User: This site poses a mixed chemical problem: aromatic side chains lie among both acids and lysines, so a binder must cover greasy surface without stranding a charge or setting like charges together. The target is the catalytic subunit of a bacterial molybdopterin synthase, and the binder is a nanobody. Both are numbered sequentially along the chain shown, not by an antibody scheme.

Target sequence: MKVRLVRGPIDVAEMRARALSPNDGAVSVFEGAVRAEGDPDPIVALEYSAYEEMAIREMEKIREEALGRFAASDVLLVHRLGRLEVGEVSVAVVVAAPHRDAAFAACRFAIDELKAKAPIWKKEIRRGGGGAWVEPVEGA

Starting nanobody sequence: EVQLVESGGGLVQAGESLRLSCAASGSTSSIFAGGWYRQPPGKQREGVAAIADGSTPVYAESVKGRFAISKANAKNTVYLQMNSLRPEDTAVYYCKVFIGGRFYWGQGTQVTVSS

The predicted pose of the binder on its target:
């Protein structure tokens, strides 16, 4: 599958191997990782939830649009659900293309659209044990 | 215990509108995400629309531009406005709500669109 939701670690090396073909001169990889943020009560984990069937459908639309808009050969999207500790990869995008400009552009487009459109959200889990589902408030 | 009450289904003619409602009770939390699924006769259940706090709603391609999902936090209710209904929209419609860190399903409401 080119688009997946998984509940275990994302195998980015496997994604890269599936994406690259003999006609491709470039591979672009984006990995989103859980980071510690907040002080004095920093995040220690994230918990991801989704409307899974709809998320897959949105990710498929994003993949199709990226392939149609850029000169990319393949686009793979994988998002992890469930609990992730700091340092774990929550999302991976792999783009193979003949040339680097398409690889970069399609990869950037895919991750930006995924974050804006897929019905996937996260709960911050903090050292103090508190947590709230993150509202994507767009002040910028 | 969270309970969902769905309403607004029924029989209508093609081209008419319906508004589905899904109200949550029994929780101290507001609905964070609301969604609608439908099961057409003889087919698998499919996602129709979803909305989460602070995000853009998503829609199935077959309903985009005709259906609108919204959420009213003060009433703890998710709505589906269904305009320009077609016979193909005939289905049992289910709400699926994310509240208090868990998903809950509604009981389903029949929508029948006659030609």
């Amino acid at each position: 599958m080119k688009v997946r939701l998984v509940r275990g670690p994302i195998d980015v090396a496997e994604m890269r191997a599936r994406a690259l073909s003999p006609n491709d001169g470039a591979v672009s990889v984006f990995e989103g990782a859980v980071r510690a943020e907040g002080d004095p009560d920093p995040i220690v984990a994230l918990e991801y939830s989704a409307y899974e069937e709809m998320a897959i459908r949105e990710m498929e639309k994003i993949r199709e649009e990226a392939l149609g808009r850029f000169a990319a050969s393949d686009v793979l999207l994988v998002h992890r659900l469930g609990r992730l500790e700091v340092g774990e990869v929550s999302v991976a995008v792999v783009v193979a293309a003949p040339h680097r400009d398409a690889a970069f552009a399609a990869c950037r487009f895919a991750i930006d659209e995924l974050k804006a459109k897929a019905p996937i959200w996260k709960k911050e889990i903090r050292r103090g044990g508190g947590g709230a589902w993150v509202e994507p408030v767009e002040g910028a | 215990e969270v309970q969902l009450v769905e309403s607004g289904g029924g029989l209508v003619q093609a081209g008419e509108s319906l508004r589905l409602s899904c109200a949550a009770s029994g929780s101290t939390s507001s609905i964070f995400a609301g969604g609608w699924y439908r099961q057409p006769p003889g087919k698998q259940r499919e996602g129709v629309a979803a909305i989460a706090d602070g995000s853009t709603p998503v829609y199935a391609e077959s309903v985009k531009g005709r259906f609108a999902i919204s959420k009213a936090n003060a009433k703890n209710t998710v709505y589906l406005q269904m305009n320009s209904l077609r016979p193909e929209d005939t289905a049992v419609y289910y709400c699926k709500v994310f509240i208090g860190g868990r998903f809950y399903w509604g009981q389903g409401t029949q929508v029948t669109v006659s030609s």

What holds the starting design in place?

Expert: In CDR1, the nanobody's F32 lies against the target's W121, W133 and V134, while A33, G34 and G35 form backbone hydrogen bonds to the target's Y51. In CDR3, F98 covers S49, W121 and W133, F103 covers Y51 and W121, and K96 adds another backbone bond to Y51. CDR2 brings A50 to Y51 and M54, and V58 to E58 and P119. From the framework, the nanobody's E61 forms a salt bridge with the target's K61. All of this is modelled: the structures, and every gain or loss in binding, come from computation and not from the bench.

User: The first step pairs D53->Q in CDR2 with F103->I in CDR3. What do the old residues do, and what follows?

Expert: D53 only grazes the target's E135 and P136, whereas F103 is buried against Y51 and W121. The pair brings a large predicted loss, so the parent is unchanged. The model no longer places the nanobody with confidence, so no new contacts can be read. Perhaps isoleucine, greasy but not aromatic, is a poor partner for Y51 and W121, though the two substitutions are not separated.

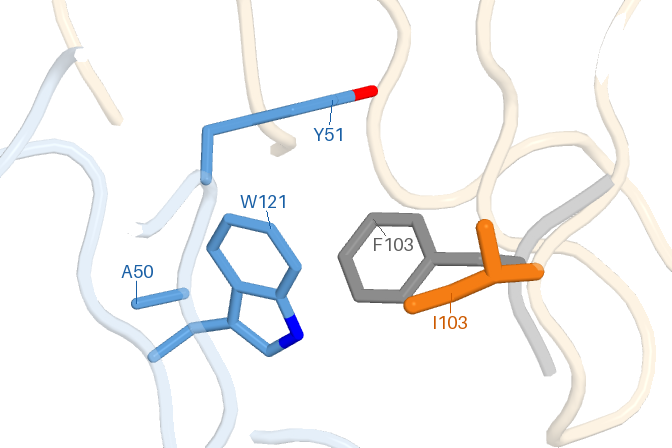
F103->I, with the old side chain gray, the new one orange and the target's A50, Y51 and W121 blue, laid onto the earlier design's pose. Throughout, dashed lines are the polar contacts of just the one model drawn; a bond that most other predictions lack is treated as absent in the text.

User: Next come G34->Y in CDR1 and G101->L in CDR3. Both replace a glycine with something large.

Expert: G34 gives a backbone hydrogen bond to the target's Y51, and G101 lies at the fringe of W133. The double variant ranks far lower than the parent, which stays. Its position on the target is too uncertain to list contacts. A likely reason is bulk: either glycine may sit where a big side chain has no room.

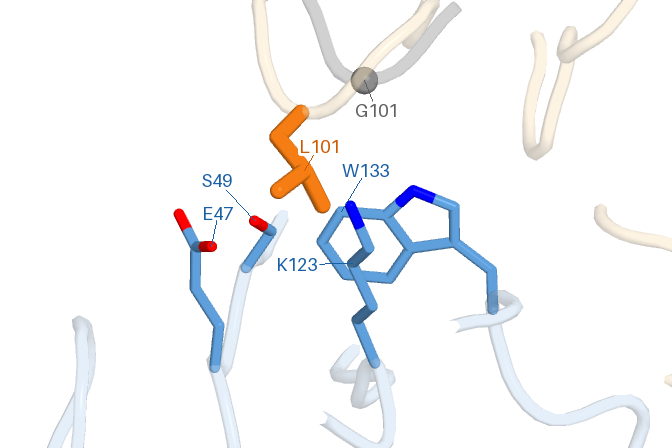
G101->L near the target's E47, S49, K123 and W133, laid onto the earlier design's pose.

User: Now G34->P, G54->H and F98->L together. What is at stake?

Expert: G34 again offers its backbone bond to Y51, G54 in CDR2 has no lasting contact, and F98 covers the target's S49, W121 and W133. Binding is predicted to suffer a large loss, and the parent holds. With no trustworthy placement, the new contacts are unknown. Leucine at 98 gives up an aromatic ring facing two tryptophans, which may contribute, but proline at 34 could matter as much.

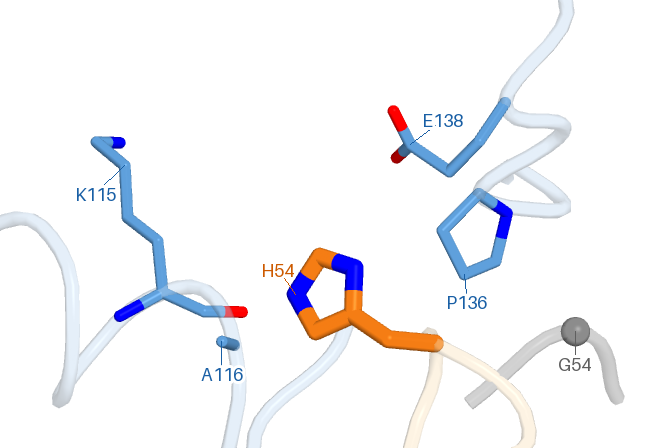
G54->H near the target's K115, A116, P136 and E138, laid onto the earlier design's pose.

User: The following step combines A33->I, S55->I and K96->V. Does more greasy surface help?

Expert: A33 bonds to Y51 through its backbone and nestles against Y51 and W121. S55 in CDR2 skims P136, and K96 meets Y51 through both its backbone and its side chain. The triple variant falls far below the parent, which is kept. The model cannot settle on a binding arrangement for it. Isoleucine may be too bulky for the small space A33 fills, though any of the three could be to blame.

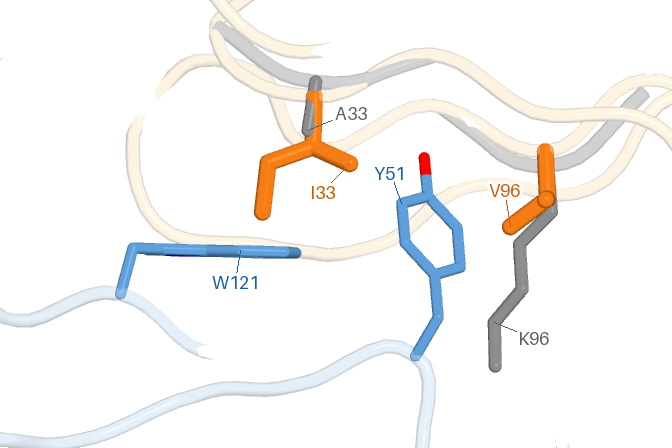
A33->I and K96->V near the target's Y51 and W121, laid onto the earlier design's pose.

User: Then D53->S and T56->K, both in CDR2. Neither old residue seems to do much.

Expert: Correct: D53 grazes E135 and P136, and T56 grazes A116. Even so, this is a large predicted gain, and S53 and K56 both carry forward in a new parent. The contacts hardly explain it, since S53 still only grazes E135 and P136 and K56 finds no steady partner. One inference is that removing D53 takes a negative charge away from the target's acidic E135.

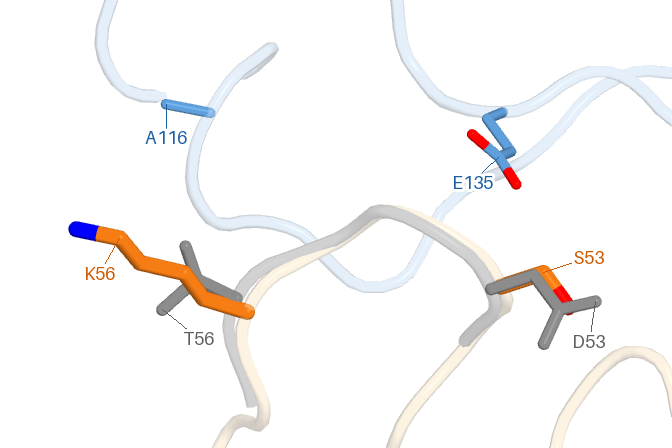
D53->S and T56->K near the target's A116 and E135.

User: From that parent, F32->Y, A33->S and F103->I are tried together.

Expert: F32 lies on W121 and W133, A33 is bonded to and packed on Y51 and also touches W121, and F103 covers Y51 and W121. The set is predicted to lose heavily, and the parent remains. No dependable pose emerges. All three substitutions alter the greasy, aromatic core, two by adding a hydroxyl and one by removing a ring, so a weakened core is plausible, but the culprit is not identified.

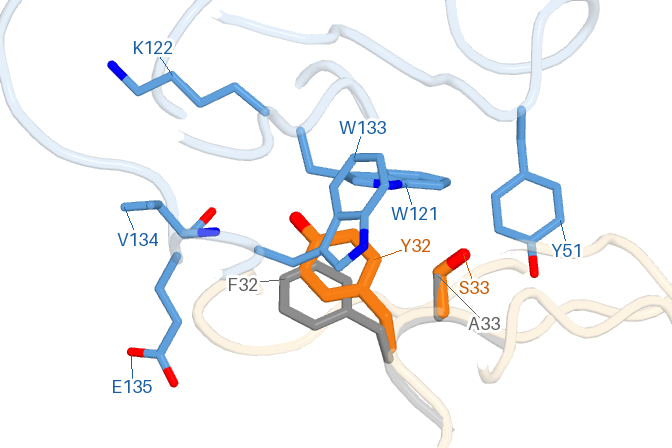
F32->Y and A33->S near the target's Y51, W121, K122, W133, V134 and E135, laid onto the earlier design's pose.

User: Next, G35->A, S53->G and G101->L.

Expert: G35 makes a backbone hydrogen bond to Y51, S53 brushes E135 and P136, and G101 just reaches W133. Again the variant ranks far lower, and the parent stands. Its contacts cannot be read reliably. G101->L now appears in two heavy predicted losses, which fits a lack of room there, but it has company both times.

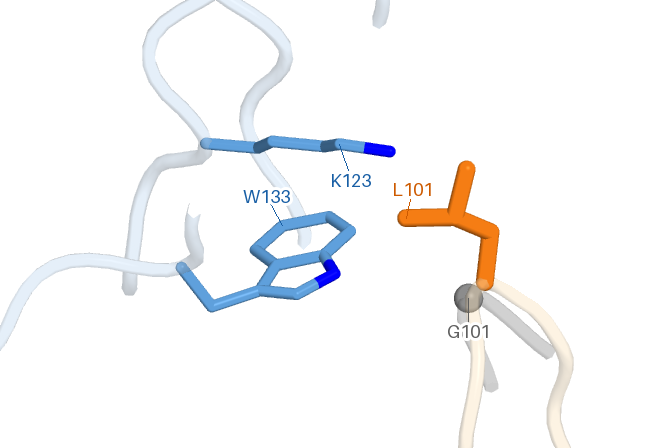
G101->L near the target's K123 and W133, laid onto the earlier design's pose.

User: T28->I in CDR1 is now joined by A52->I and S55->R in CDR2. What are the old roles?

Expert: T28 touches nothing steadily, A52 grazes W121, and S55 rests on P136. The prediction is a gain, a plain one, and I28, I52 and R55 all enter the new parent. I28 still has no steady contact. I52 now packs on the target's P119 and W121, while the side chain of R55 hydrogen-bonds to the backbone of K115, A116, A118 and I120 and keeps P136. The new greasy and polar contacts probably both help, in shares that cannot be divided.

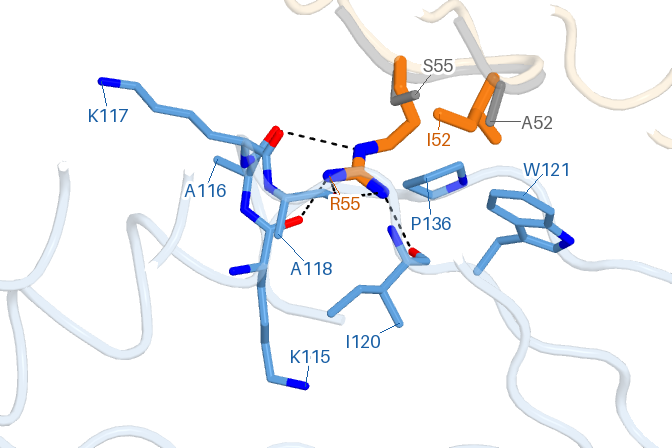
S55->R and A52->I near the target's K115, A116, K117, A118, I120, W121 and P136.

User: The next step replaces that arginine: R55->F, with F98->E and F103->L.

Expert: So it removes the side chain bonded to four backbone positions, along with both CDR3 phenylalanines, F98 on S49, W121 and W133 and F103 on Y51 and W121. A large predicted loss follows, leaving the parent in place. The complex is not modelled confidently. A negative charge at 98, facing two tryptophans, is a likely contributor, but not an isolated one.

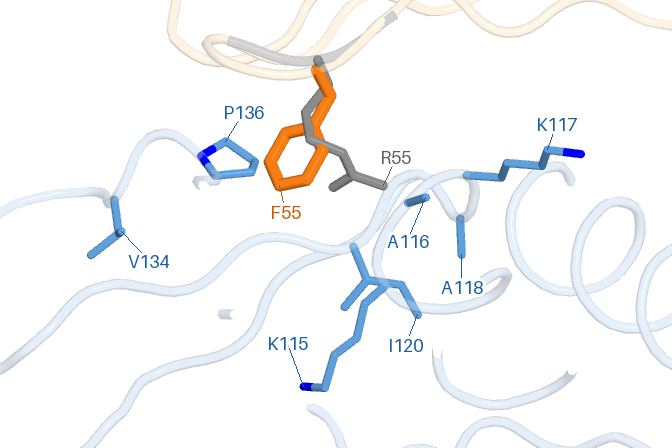
R55->F near the target's K115, A116, K117, A118, I120, V134 and P136, laid onto the earlier design's pose.

User: A33->I returns, this time with K96->W.

Expert: A33 still has its backbone bond to Y51 and its packing on Y51 and W121; K96 still bonds to and packs on Y51. The pair drops far below the parent, which continues. The binding mode is again unresolved. Both newcomers are larger than the residues they replace, so crowding around Y51 is a reasonable guess.

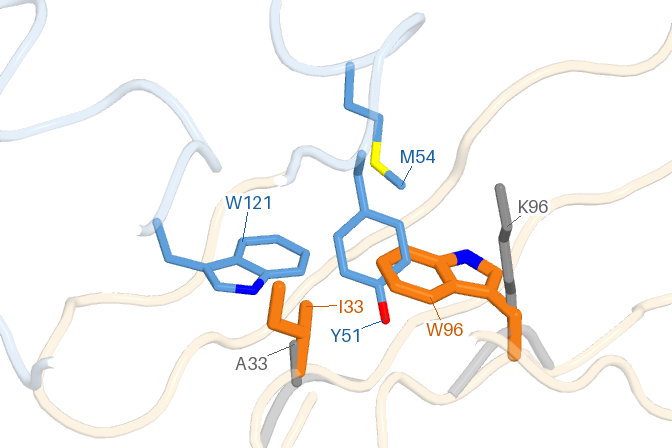
K96->W and A33->I near the target's Y51, M54 and W121, laid onto the earlier design's pose.

User: What about small changes, G34->A with A50->G?

Expert: G34 holds its backbone bond to Y51, and A50 in CDR2 packs on Y51 and M54. Small as they are, these substitutions carry a large predicted loss, and the parent is retained. Here the contacts can be read. A34 keeps the bond to Y51, but G50 only grazes M54 and loses Y51. R55 drops its bond to the backbone of A116, while the nanobody's E61 now packs on the target's K61. The lost greasy contact at 50 may matter, though A34 is not cleared.

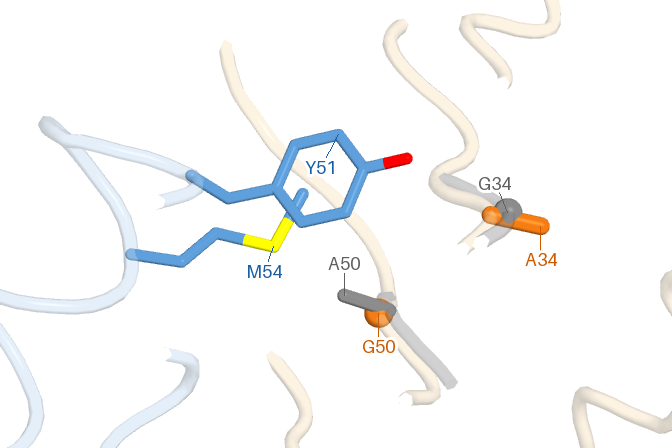
A50->G and G34->A near the target's Y51 and M54.

User: Now A33->W, G34->W and R55->L.

Expert: A33 and G34 both bond to Y51 through their backbones, A33 also packs on Y51 and W121, and R55 bonds to the backbone of K115, A116, A118 and I120. The variant is predicted to bind far less well than the parent, so nothing is carried over. Its placement is unreliable. Two tryptophans where the parent has alanine and glycine probably crowd Y51, and leucine cannot replace arginine's hydrogen bonds; the step does not weigh one against the other.

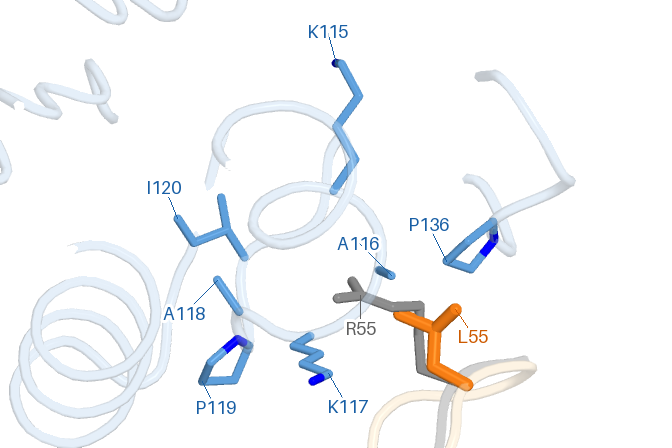
R55->L near the target's K115, A116, K117, A118, P119, I120 and P136, laid onto the earlier design's pose.

User: Then G35->W, S53->V and K96->L.

Expert: G35 and K96 each supply a backbone bond to Y51, K96 also packs there, and S53 now rests on E135. This one too ranks far below the parent, which stays. No firm contacts can be assigned. Tryptophan in place of glycine is the most drastic increase in size, so crowding at 35 is a fair suspicion, no more.

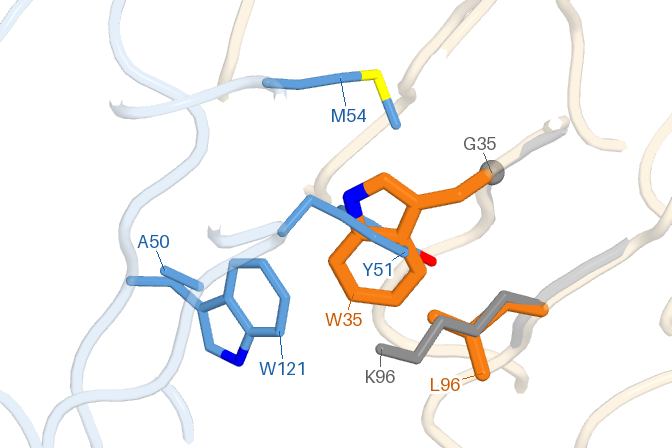
G35->W and K96->L near the target's A50, Y51, M54 and W121, laid onto the earlier design's pose.

User: F103->Y keeps the aromatic ring. It comes with F32->L and S53->L.

Expert: F103 covers Y51 and W121, F32 lies on W121 and W133, and S53 touches E135. The computed result is a heavy loss, and the parent is untouched. The model gives no reliable arrangement. Leucine at 32 removes an aromatic partner of two tryptophans, which may hurt. Whether tyrosine at 103 would be tolerated alone remains open.

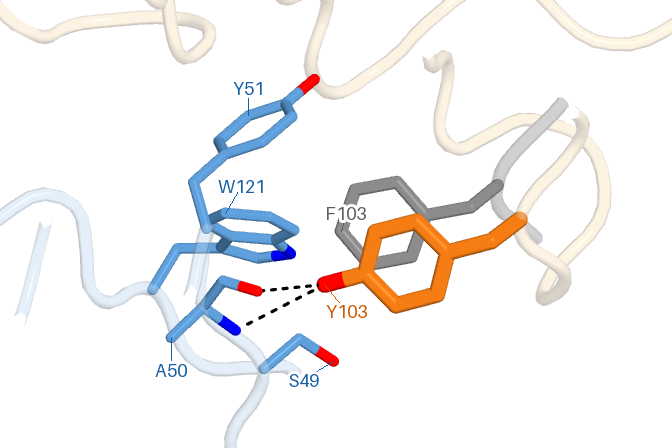
F103->Y near the target's S49, A50, Y51 and W121.

User: G54->Y and V58->K come next, both in CDR2.

Expert: G54 skims E135 and P136, and V58 packs on E58 and P119. The outcome is a large predicted loss, with the parent kept. Y54 still only skims E135. K58 leaves E58 and P119 and lies against the target's K117, while R55 loses its bonds to the backbone of K115 and A116. Two lysines side by side repel, a likely part of the cost.

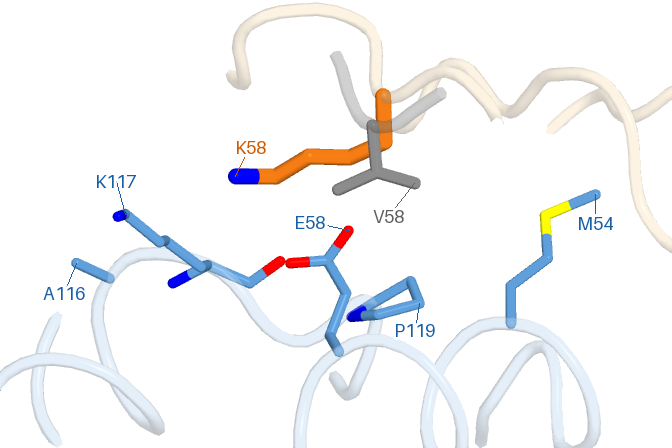
V58->K near the target's M54, E58, A116, K117 and P119.

User: A gentler choice at the same position is V58->I, here with G34->I.

Expert: V58 packs on E58 and P119, and G34 bonds to Y51. The pair ranks lower, by a plain margin rather than a large one, and the parent survives. I34 keeps the backbone bond; I58 keeps both partners and adds M54; S53 gains a hydrogen bond to E135. Against that, R55 loses its bond to the backbone of K115. On balance the contacts do not explain the loss.

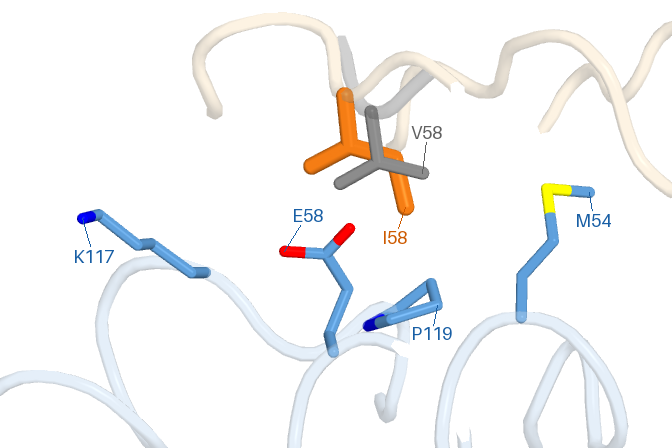
V58->I near the target's M54, E58, K117 and P119.

User: Next, R55->Q, together with G54->E and P57->I. Arginine looks costly to give up.

Expert: It holds four hydrogen bonds to the target's backbone and packs on P136. G54 only grazes E135 and P136, and P57 has no steady contact. Yet the prediction is a plain gain, and E54, Q55 and I57 join the parent. Q55 merely grazes A116 and P136, and neither E54 nor I57 has a steady contact. K56, idle since it was introduced, now bonds through its side chain to the backbone of K115 and A118 and packs on A118. The lysine seems to take over much of the arginine's role, but which substitution allows this is unresolved.

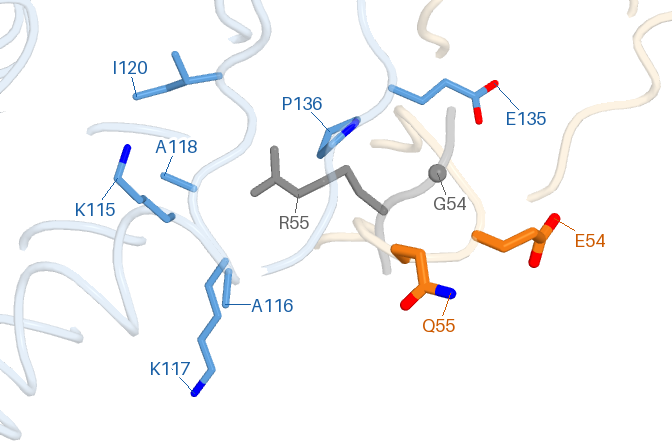
R55->Q and G54->E near the target's K115, A116, K117, A118, I120, E135 and P136.

User: And I52->V, S53->W and F98->W?

Expert: I52 packs on P119, W121 and P136, S53 on E135, and F98 on S49, W121 and W133. This set ranks lower than the parent, plainly but not drastically, and is not adopted. V52 loses P136, W53 gains P136 and a hydrogen bond to E135, and W98 keeps all of F98's partners. V58 also gains M54, but K56 stops packing on A118. The smaller side chain at 52 and the disturbed lysine may outweigh the gains.

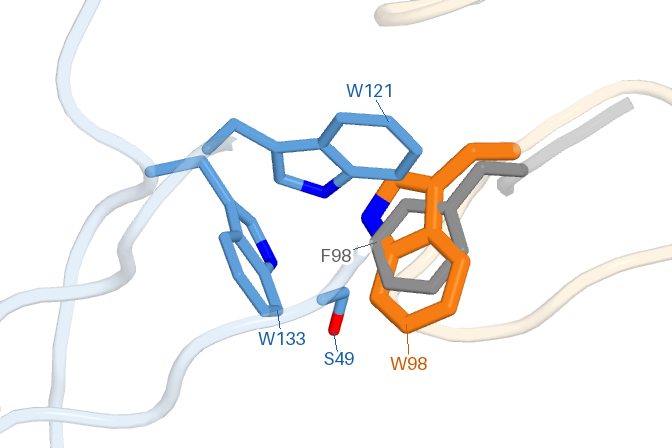
F98->W near the target's S49, W121 and W133.

User: Which design ends up best overall?

Expert: The parent from the step before, with I28, I52, S53, E54, Q55, K56 and I57. It ranks far higher than the start, and its interface is modelled with confidence.

Final nanobody sequence: EVQLVESGGGLVQAGESLRLSCAASGSISSIFAGGWYRQPPGKQREGVAAIISEQKIVYAESVKGRFAISKANAKNTVYLQMNSLRPEDTAVYYCKVFIGGRFYWGQGTQVTVSS

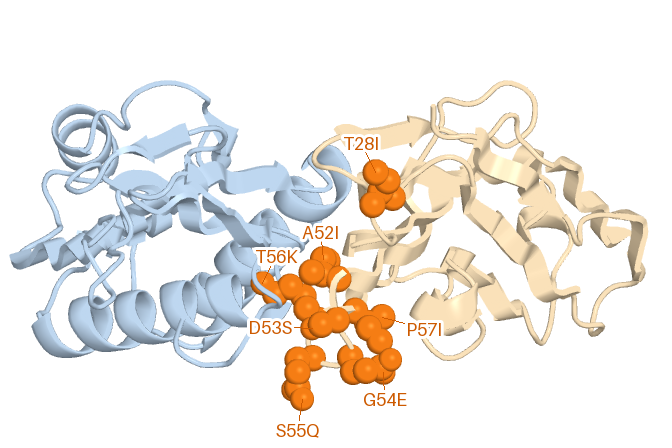
The whole final complex, target pale blue and binder pale orange, with the side chains that differ from the start as orange spheres.

User: So what does this target want from a binder?

Expert: The predictions favor an aromatic core: phenylalanine at 32, 98 and 103 against Y51, W121 and W133. Every replacement tried there belongs to a losing set, though none is tested alone, and tryptophan at 98 at least keeps the same contacts.

Around Y51 they favor small residues: alanine at 33 and 50, glycine at 34 and 35. Larger residues at 33, 34 and 35 appear only in losing sets, but so do serine at 33 and glycine at 50, so small size alone may not suffice. K96 is also best left as it is, on the same shared evidence, and so is G101 near W133.

CDR2 is where the gains arise. Position 52 suits a greasy isoleucine against P119 and W121. Position 53, beside the acidic E135, does best with a small, uncharged serine; glutamine, glycine, valine, leucine and tryptophan all appear in losing sets. One long side chain able to hydrogen-bond to the backbone around K115 to I120 looks valuable, whether R55 or, in the final design, K56. Phenylalanine and leucine at 55 cannot do that job. Valine suits 58, next to E58 and P119, while lysine there ends up against K117.

The framework contacts, such as the nanobody's E61 with the target's K61, are never varied, so their worth is untested. The same caution covers I28, E54 and I57, which arrive with gains but touch nothing steadily.